# Side-chain replacements in a nanobody against a MaoC-like domain-containing protein

Target, a MaoC-like domain-containing protein from Pseudomonadota: MTALYTYDSFTPDRVLGHWEEPLDPGLLALWERLFGAQAQDAPARQAGLAVALMMRAYLNVVTPRPPGNIHARQALSVHGLPCSGERVRSTVRCVSKEMRGERRYLQLEVAGEGAGGRPLYTGRMNLIWAA

Starting nanobody: DVQLVESGGGLVQPGGSLRLSCAASGFTFNLLIMGWFRQAPGKEREFIGAIFPEIGLAFYAVSEKGRFTISRDNSKNTLYLQMNSLRPEDTAVYYCAALDARSNLSSGFDYWGQGTLVTVSS

The two are predicted to dock like this:
């Protein structure tokens, strides 16, 4: 049984969970087809890949969610490039939460690592939580 | 289950603007990565950009050059493409496409609309 993630479910500085998946060679091929395969295309391709990995980790760890959550902003740092087939382990944690009036502000961090703990990306998600 | 229907195409003068819509039906709209493609006569289908689920970020092909904006309205299950500063080279059939964000993304976009024609001509 999985309880709904409400504002009270979050504790600052606590890990919410992990999500691990191999970097599918087919995903890399698709990204090259969509964004381009040349060196000049690499920044957009890498950023798009990191966002995809971050969102998948969030969607799979922070579940179930109330309807109506708002993603106010995101910030992303890319630290390294994953290799084809590399297992990417993403950790989702609550950084902070704050009530401002009746709005439930929440900051989560997702950090992705490859083989041997090699840093790949760090994302910060600023949310307004619906319940 | 997902069905996509584009609308908003038509004839527009160079320098003009159009907003295309893509109405989606299905129980998982808020889990879809959605994107826009176009195909000019005699050319291969070209990726314009995509937007991730919820009110997430849009990503654009490098060649897009900042004239197009992708957005989504989850309350209406609708994807939008705002096109500004249109040029004759933008004449094409524009397609909406979708992929479940939690699926194996390597399969590419699984769902496609029938397209809407945009003609940019004086």
């Amino acid at each position: 049984m999985t309880a709904l993630y409400t504002y009270d479910s979050f504790t600052p500085d606590r890990v919410l969970g992990h999500w691990e998946e191999p970097l599918d060679p087919g995903l890399l091929a698709l990204w090259e087809r969509l964004f381009g395969a040349q060196a000049q295309d690499a920044p957009a391709r890498q950023a798009g890949l990191a966002v995809a990995l971050m969102m998948r980790a969030y969607l799979n760890v922070v579940t179930p969610r109330p309807p109506g959550n708002i993603h106010a902003r995101q910030a992303l740092s890319v630290h390294g490039l994953p290799c084809s087939g590399e297992r990417v382990r993403s950790t989702v944690r609550c950084v902070s939460k704050e009530m401002r009036g009746e709005r439930r502000y929440l900051q989560l961090e997702v950090a992705g690592e490859g083989a041997g703990g090699r840093p790949l990306y760090t994302g910060r998600m600023n949310l307004i939580w619906a319940a | 289950d997902v069905q996509l229907v584009e609308s908003g195409g038509g004839l527009v003068q160079p320098g003009g603007s159009l907003r295309l819509s893509c109405a989606a039906s299905g129980f998982t709209f808020n889990l879809l990565i959605m994107g826009w493609f176009r195909q000019a006569p005699g050319k291969e289908r070209e990726f314009i950009g995509a937007i991730f689920p919820e009110i997430g970020l849009a990503f654009y092909a490098v060649s897009e050059k900042g004239r197009f904006t992708i957005s989504r309205d989850n309350s209406k299950n609708t994807l939008y493409l705002q096109m500004n500063s249109l040029r004759p080279e933008d004449t094409a059939v524009y397609y909406c496409a979708a992929l479940d964000a939690r699926s194996n993304l390597s399969s590419g976009f699984d769902y496609w609309g029938q397209g809407t024609l945009v003609t940019v001509s004086s």

The site is largely helical. It combines a hydrophobic surface, including target L34, F35, V51, A52, M55 and L59, with the polar target residues R56, R65 and H71. Numbering is sequential along each chain and follows no antibody scheme.

All structures and outcomes here come from prediction, and none is measured. Each candidate is built on, and compared with, the incumbent, the best design so far.

## CDR3 at the edge of the site

S106R ranks worse than the start. Binder S106 hydrogen-bonds to target D24 and lies against G26, whereas the arginine variant cannot be placed reliably. Despite the nearby acid, this spot may suit a short side chain better than a long cationic one.

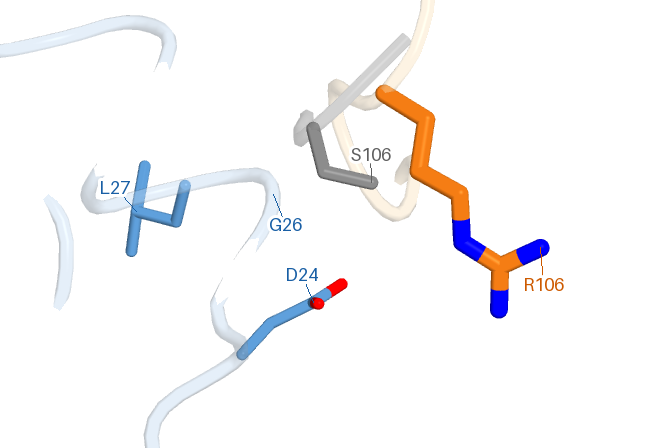
S106R beside target D24, G26 and L27, with the old side chain gray, the new one orange and target residues blue. Dashes in these pictures mark polar contacts in a single prediction; the text counts only contacts that most of the models share.

S107K is favored by the calculation and becomes the incumbent. Neither serine nor lysine touches the target consistently. Elsewhere, binder L105 gains contact with target R56 and binder F109 loses its packing against target L34, but these changes do not clearly explain the improvement.

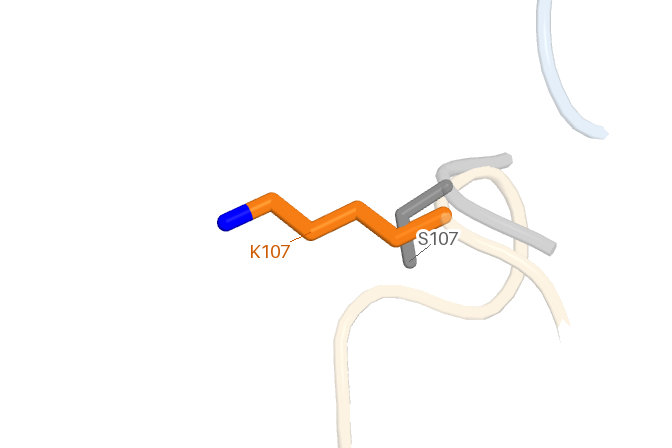
S107K, with no target residue near enough to be drawn.

## CDR2 and the hydrophobic surface

With I55T/F59Y, the modelled interaction gets much weaker. In the incumbent, binder I55 rests on target M55 and Q74, and binder F59 on target F35, A47, G48 and V51. The candidate has no dependable pose. Both replacements bring a hydroxyl to largely nonpolar contacts, which may be costly.

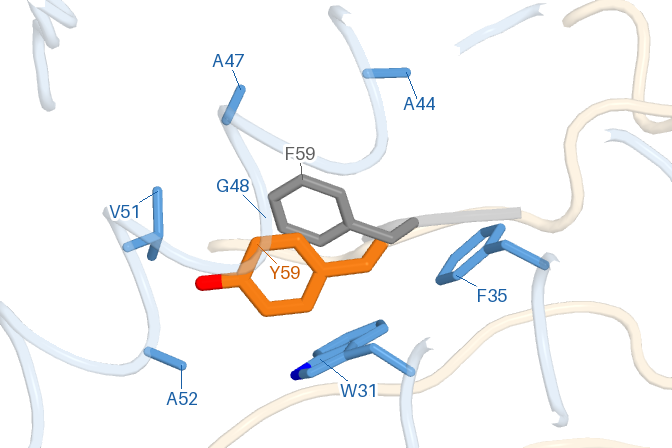
F59Y among target residues including F35, A47, G48 and V51.

F52V is strongly disfavored. The ring of binder F52 spans target W31, V51, A52 and M55, and without it the prediction finds no convincing arrangement. Valine is hydrophobic too, but probably too small to cover this patch.

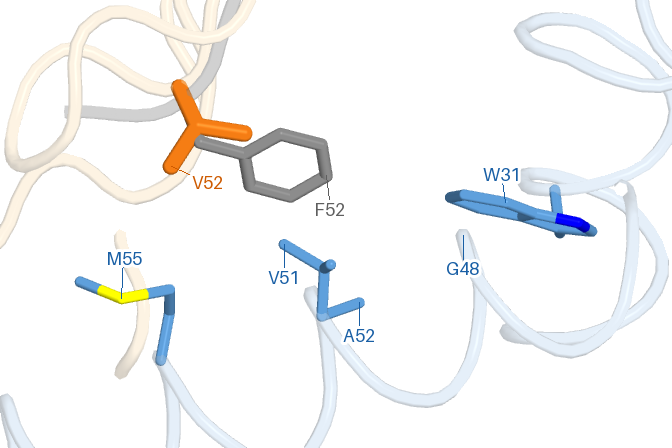
F52V with target W31, G48, V51, A52 and M55.

L57V/F59Y ranks far worse. It shortens binder L57, which touches target Q74, and again adds a hydroxyl to binder F59, leaving the placement uncertain. Suspicion falls on the recurring tyrosine, although no candidate tests it alone.

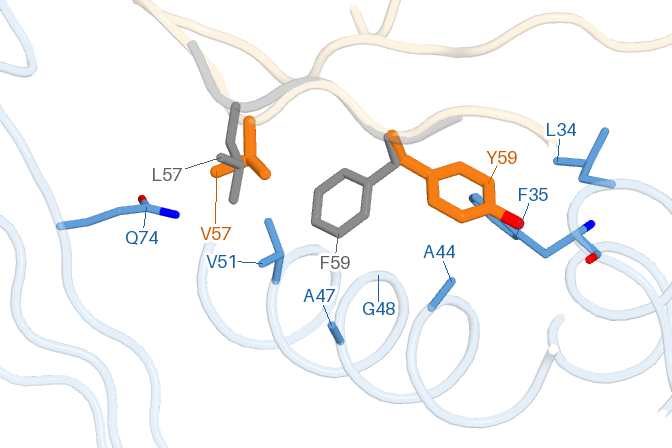
L57V/F59Y laid onto the earlier design's pose, near target F35, G48, V51 and Q74.

E54F is expected to hurt. Binder E54 forms a salt bridge with target R65 and hydrogen bonds with Y58 and H71. Phenylalanine instead lies against target M55, H71 and Q74, with a backbone hydrogen bond to Q74, while binder F52, I55 and F59 each lose some packing. The new contacts apparently do not repay these losses.

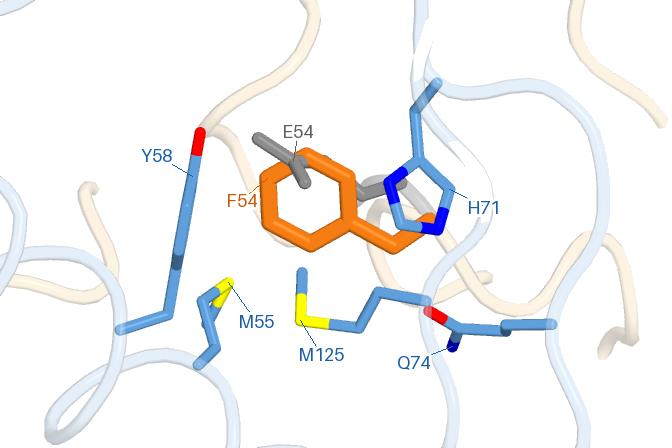
E54F near target M55, Y58, H71 and Q74, with the old binder laid onto the new pose.

P53V/E54H ranks far better and is carried forward with S107K. Binder V53 gives up proline's contact with target M55, while binder H54 trades the salt bridge and hydrogen bonds for packing against target M55, L59 and H71. The pose shifts: binder N30 and the F29 backbone now hydrogen-bond to target R65, and binder L32 reaches target M55, though binder L31, F37 and F47 lose contacts. This new engagement of CDR1 may underlie the gain, which cannot be assigned to either replacement alone.

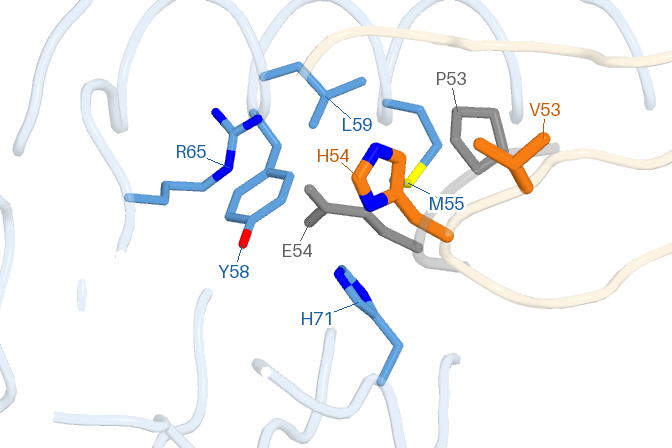
P53V/E54H with target M55, Y58, L59, R65 and H71.

## The loops around target M55, R56 and R65

F29E makes the modelled interaction much weaker. Binder F29 lies against target R65 and bonds to it through the backbone. Glutamate forms a salt bridge there, plus hydrogen bonds to target Y58, N69 and H71. However, the binder moves, separating its L32 from target R56, F52 from target A52 and H54 from target L59. The added polar bonds seem not to offset the rearranged packing and the cost of desolvating a charge.

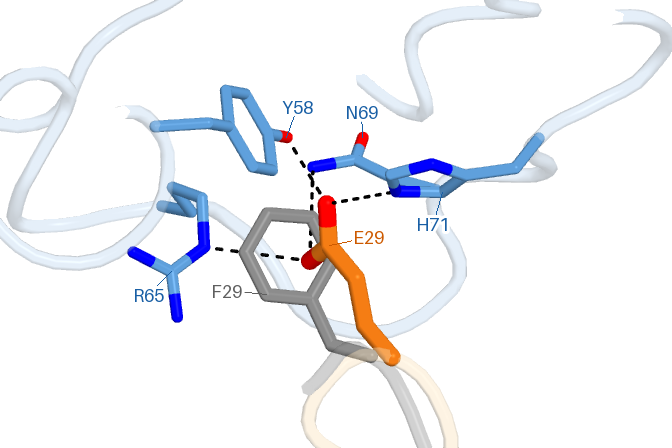
F29E near target Y58, R65, N69 and H71, with the old binder laid onto the new pose.

A101V/S103Y is heavily disfavored by the calculation. Both positions keep their backbone hydrogen bonds to target R56, but valine lacks alanine's contacts with target N60 and L59. In the altered pose, CDR1 loses its hydrogen bonds to target R65 and binder L32 leaves target M55. Extra bulk in CDR3 may push the binder out of position.

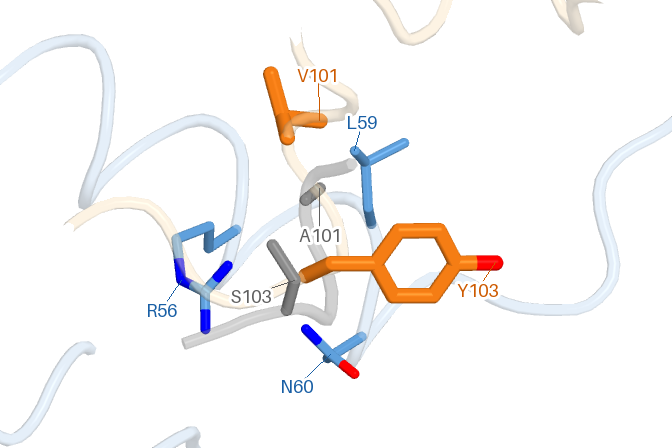
A101V/S103Y beside target R56, L59 and N60.

L32M/F109W ranks far below the incumbent. Binder L32 sits against target M55 and R56, whereas binder F109 only grazes target L34. No trustworthy pose emerges, so the cause could be the more flexible methionine, the larger tryptophan or both.

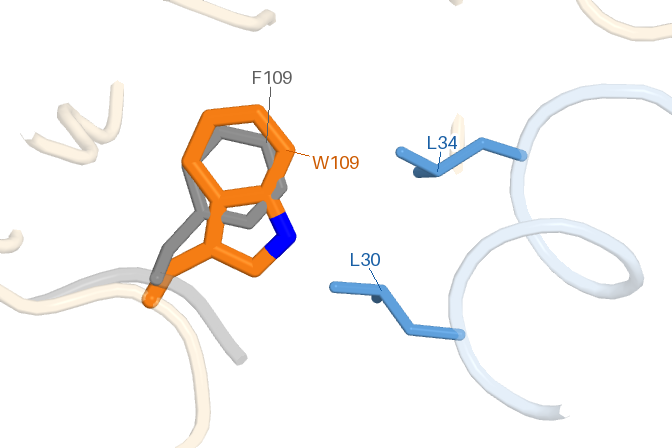
F109W laid onto the earlier design's pose, beside target L30 and L34.

F59L/A101E is expected to hurt greatly. Leucine keeps phenylalanine's contact with target F35 but loses L34. Glutamate gains a salt bridge to target R65 but loses the backbone bond to target N60, and binder N30 no longer bonds to R65. The acid may compete with CDR1 for this arginine, though the reduced packing could matter as much.

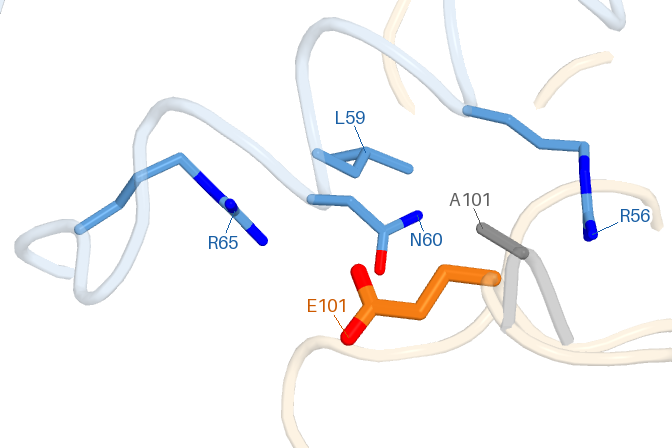
A101E with target R56, L59, N60 and R65.

F29L/H54Q leaves the ranking about level, and the incumbent stays. Leucine preserves the backbone bond to target R65 while its side chain meets target P67. Glutamine, like histidine, touches target M55, L59 and H71. Neither position appears to require a ring.

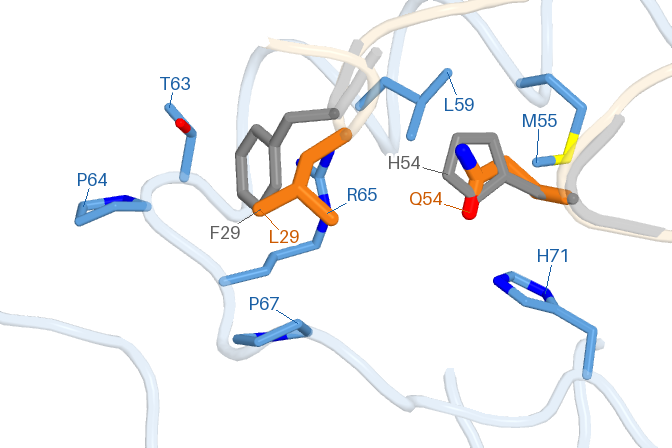
F29L/H54Q among target residues including M55, L59, R65, P67 and H71.

For F29E/L32F, the modelled interaction is far weaker. Glutamate again pairs with target R65, and phenylalanine settles on target V51 and A52 instead of M55 and R56. As the pose changes, binder N30 loses its bond to target R65 and binder H54 leaves target M55. Because F29E is strongly disfavored alone, the effect of L32F is unresolved.

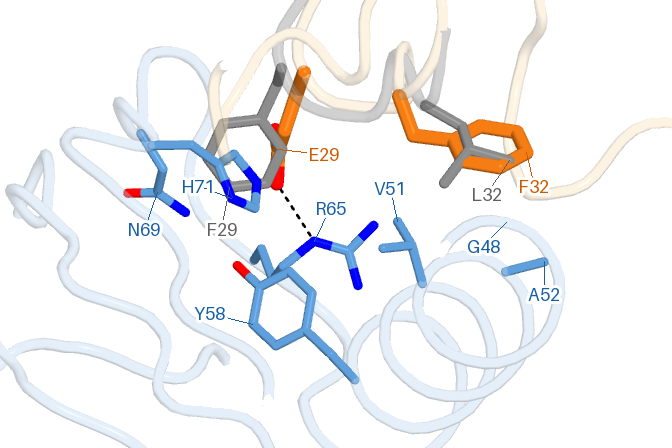
F29E/L32F near target V51, A52, R65 and H71, with the old binder laid onto the new pose.

L32V ranks much worse. The resulting complex is too uncertain for its contacts to be read. Valine is shorter than leucine and branches closer to the backbone, so it plausibly cannot reach target M55 and R56.

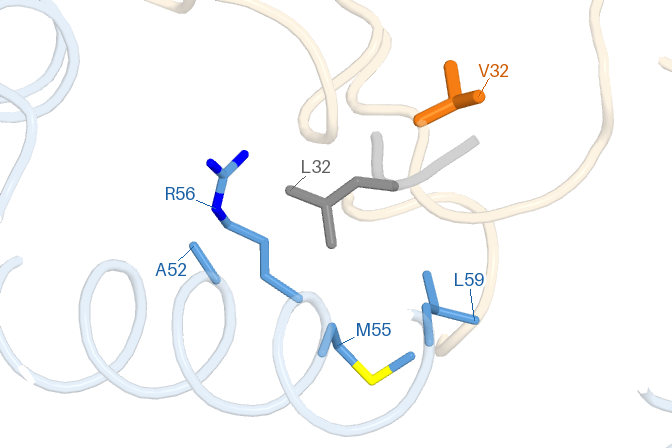
L32V with target A52, M55, R56 and L59.

The calculation strongly disfavors H54Y/A101L. Tyrosine exchanges histidine's contact with target L59 for Y58, while leucine adds target M55 but loses the backbone bond to target N60. The binder shifts, breaking the CDR1 hydrogen bonds to target R65 and the contact of binder L32 with target M55. The resemblance to A101V/S103Y suggests crowding at binder position 101, without isolating it.

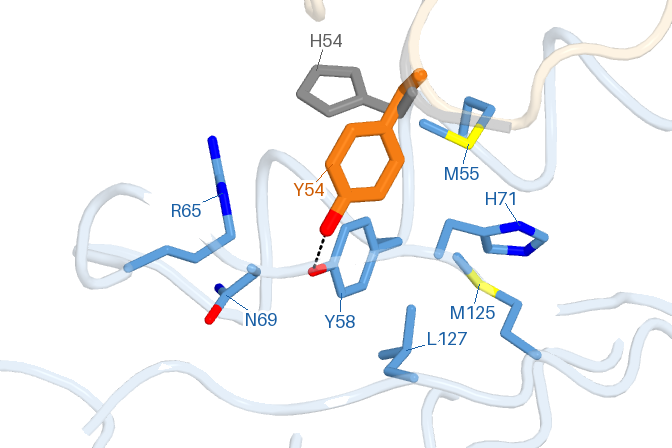
H54Y among target residues including M55, Y58, R65 and H71.

## The interface as a whole

The best design is P53V/E54H/S107K, which ranks far better than the start and has a confidently predicted interface.

Final nanobody: DVQLVESGGGLVQPGGSLRLSCAASGFTFNLLIMGWFRQAPGKEREFIGAIFVHIGLAFYAVSEKGRFTISRDNSKNTLYLQMNSLRPEDTAVYYCAALDARSNLSKGFDYWGQGTLVTVSS

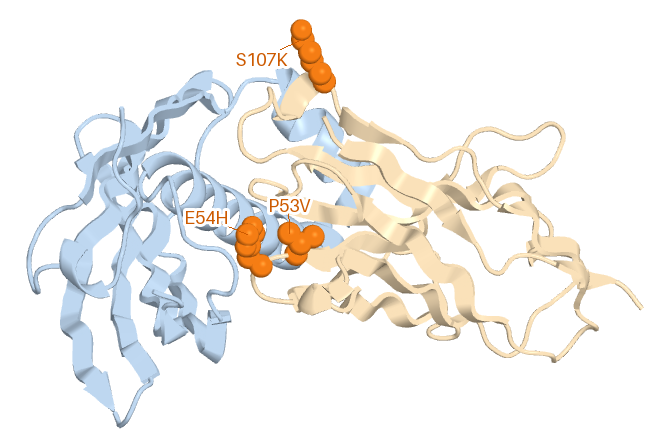
The final complex, with the target pale blue, the binder pale orange and side chains that differ from the start as orange spheres.

The predictions favor a binder that covers the target's hydrophobic surface with sufficiently large nonpolar side chains. The clearest cases are binder L32 and F52, where valine alone is very costly. Binder I55, L57 and F59 extend this cover, although their evidence comes only from paired replacements.

At binder position 54, histidine or glutamine alongside V53 suits target M55, L59 and H71. Binder position 29 accommodates phenylalanine or leucine, and its backbone joins binder N30 in holding target R65. In CDR3, the favored pattern is small residues at 101 and 103, whose backbones bond to target R56, with serine at 106 and lysine at 107.

The calculation disfavors candidates with glutamate at binder position 29, phenylalanine or tyrosine at 54, tyrosine at 59, larger residues at 101, or arginine at 106, though several were tested only in pairs. Above all, the predictions favor preserving packing and the CDR1 hydrogen bonds over adding an acid to pair with target R65.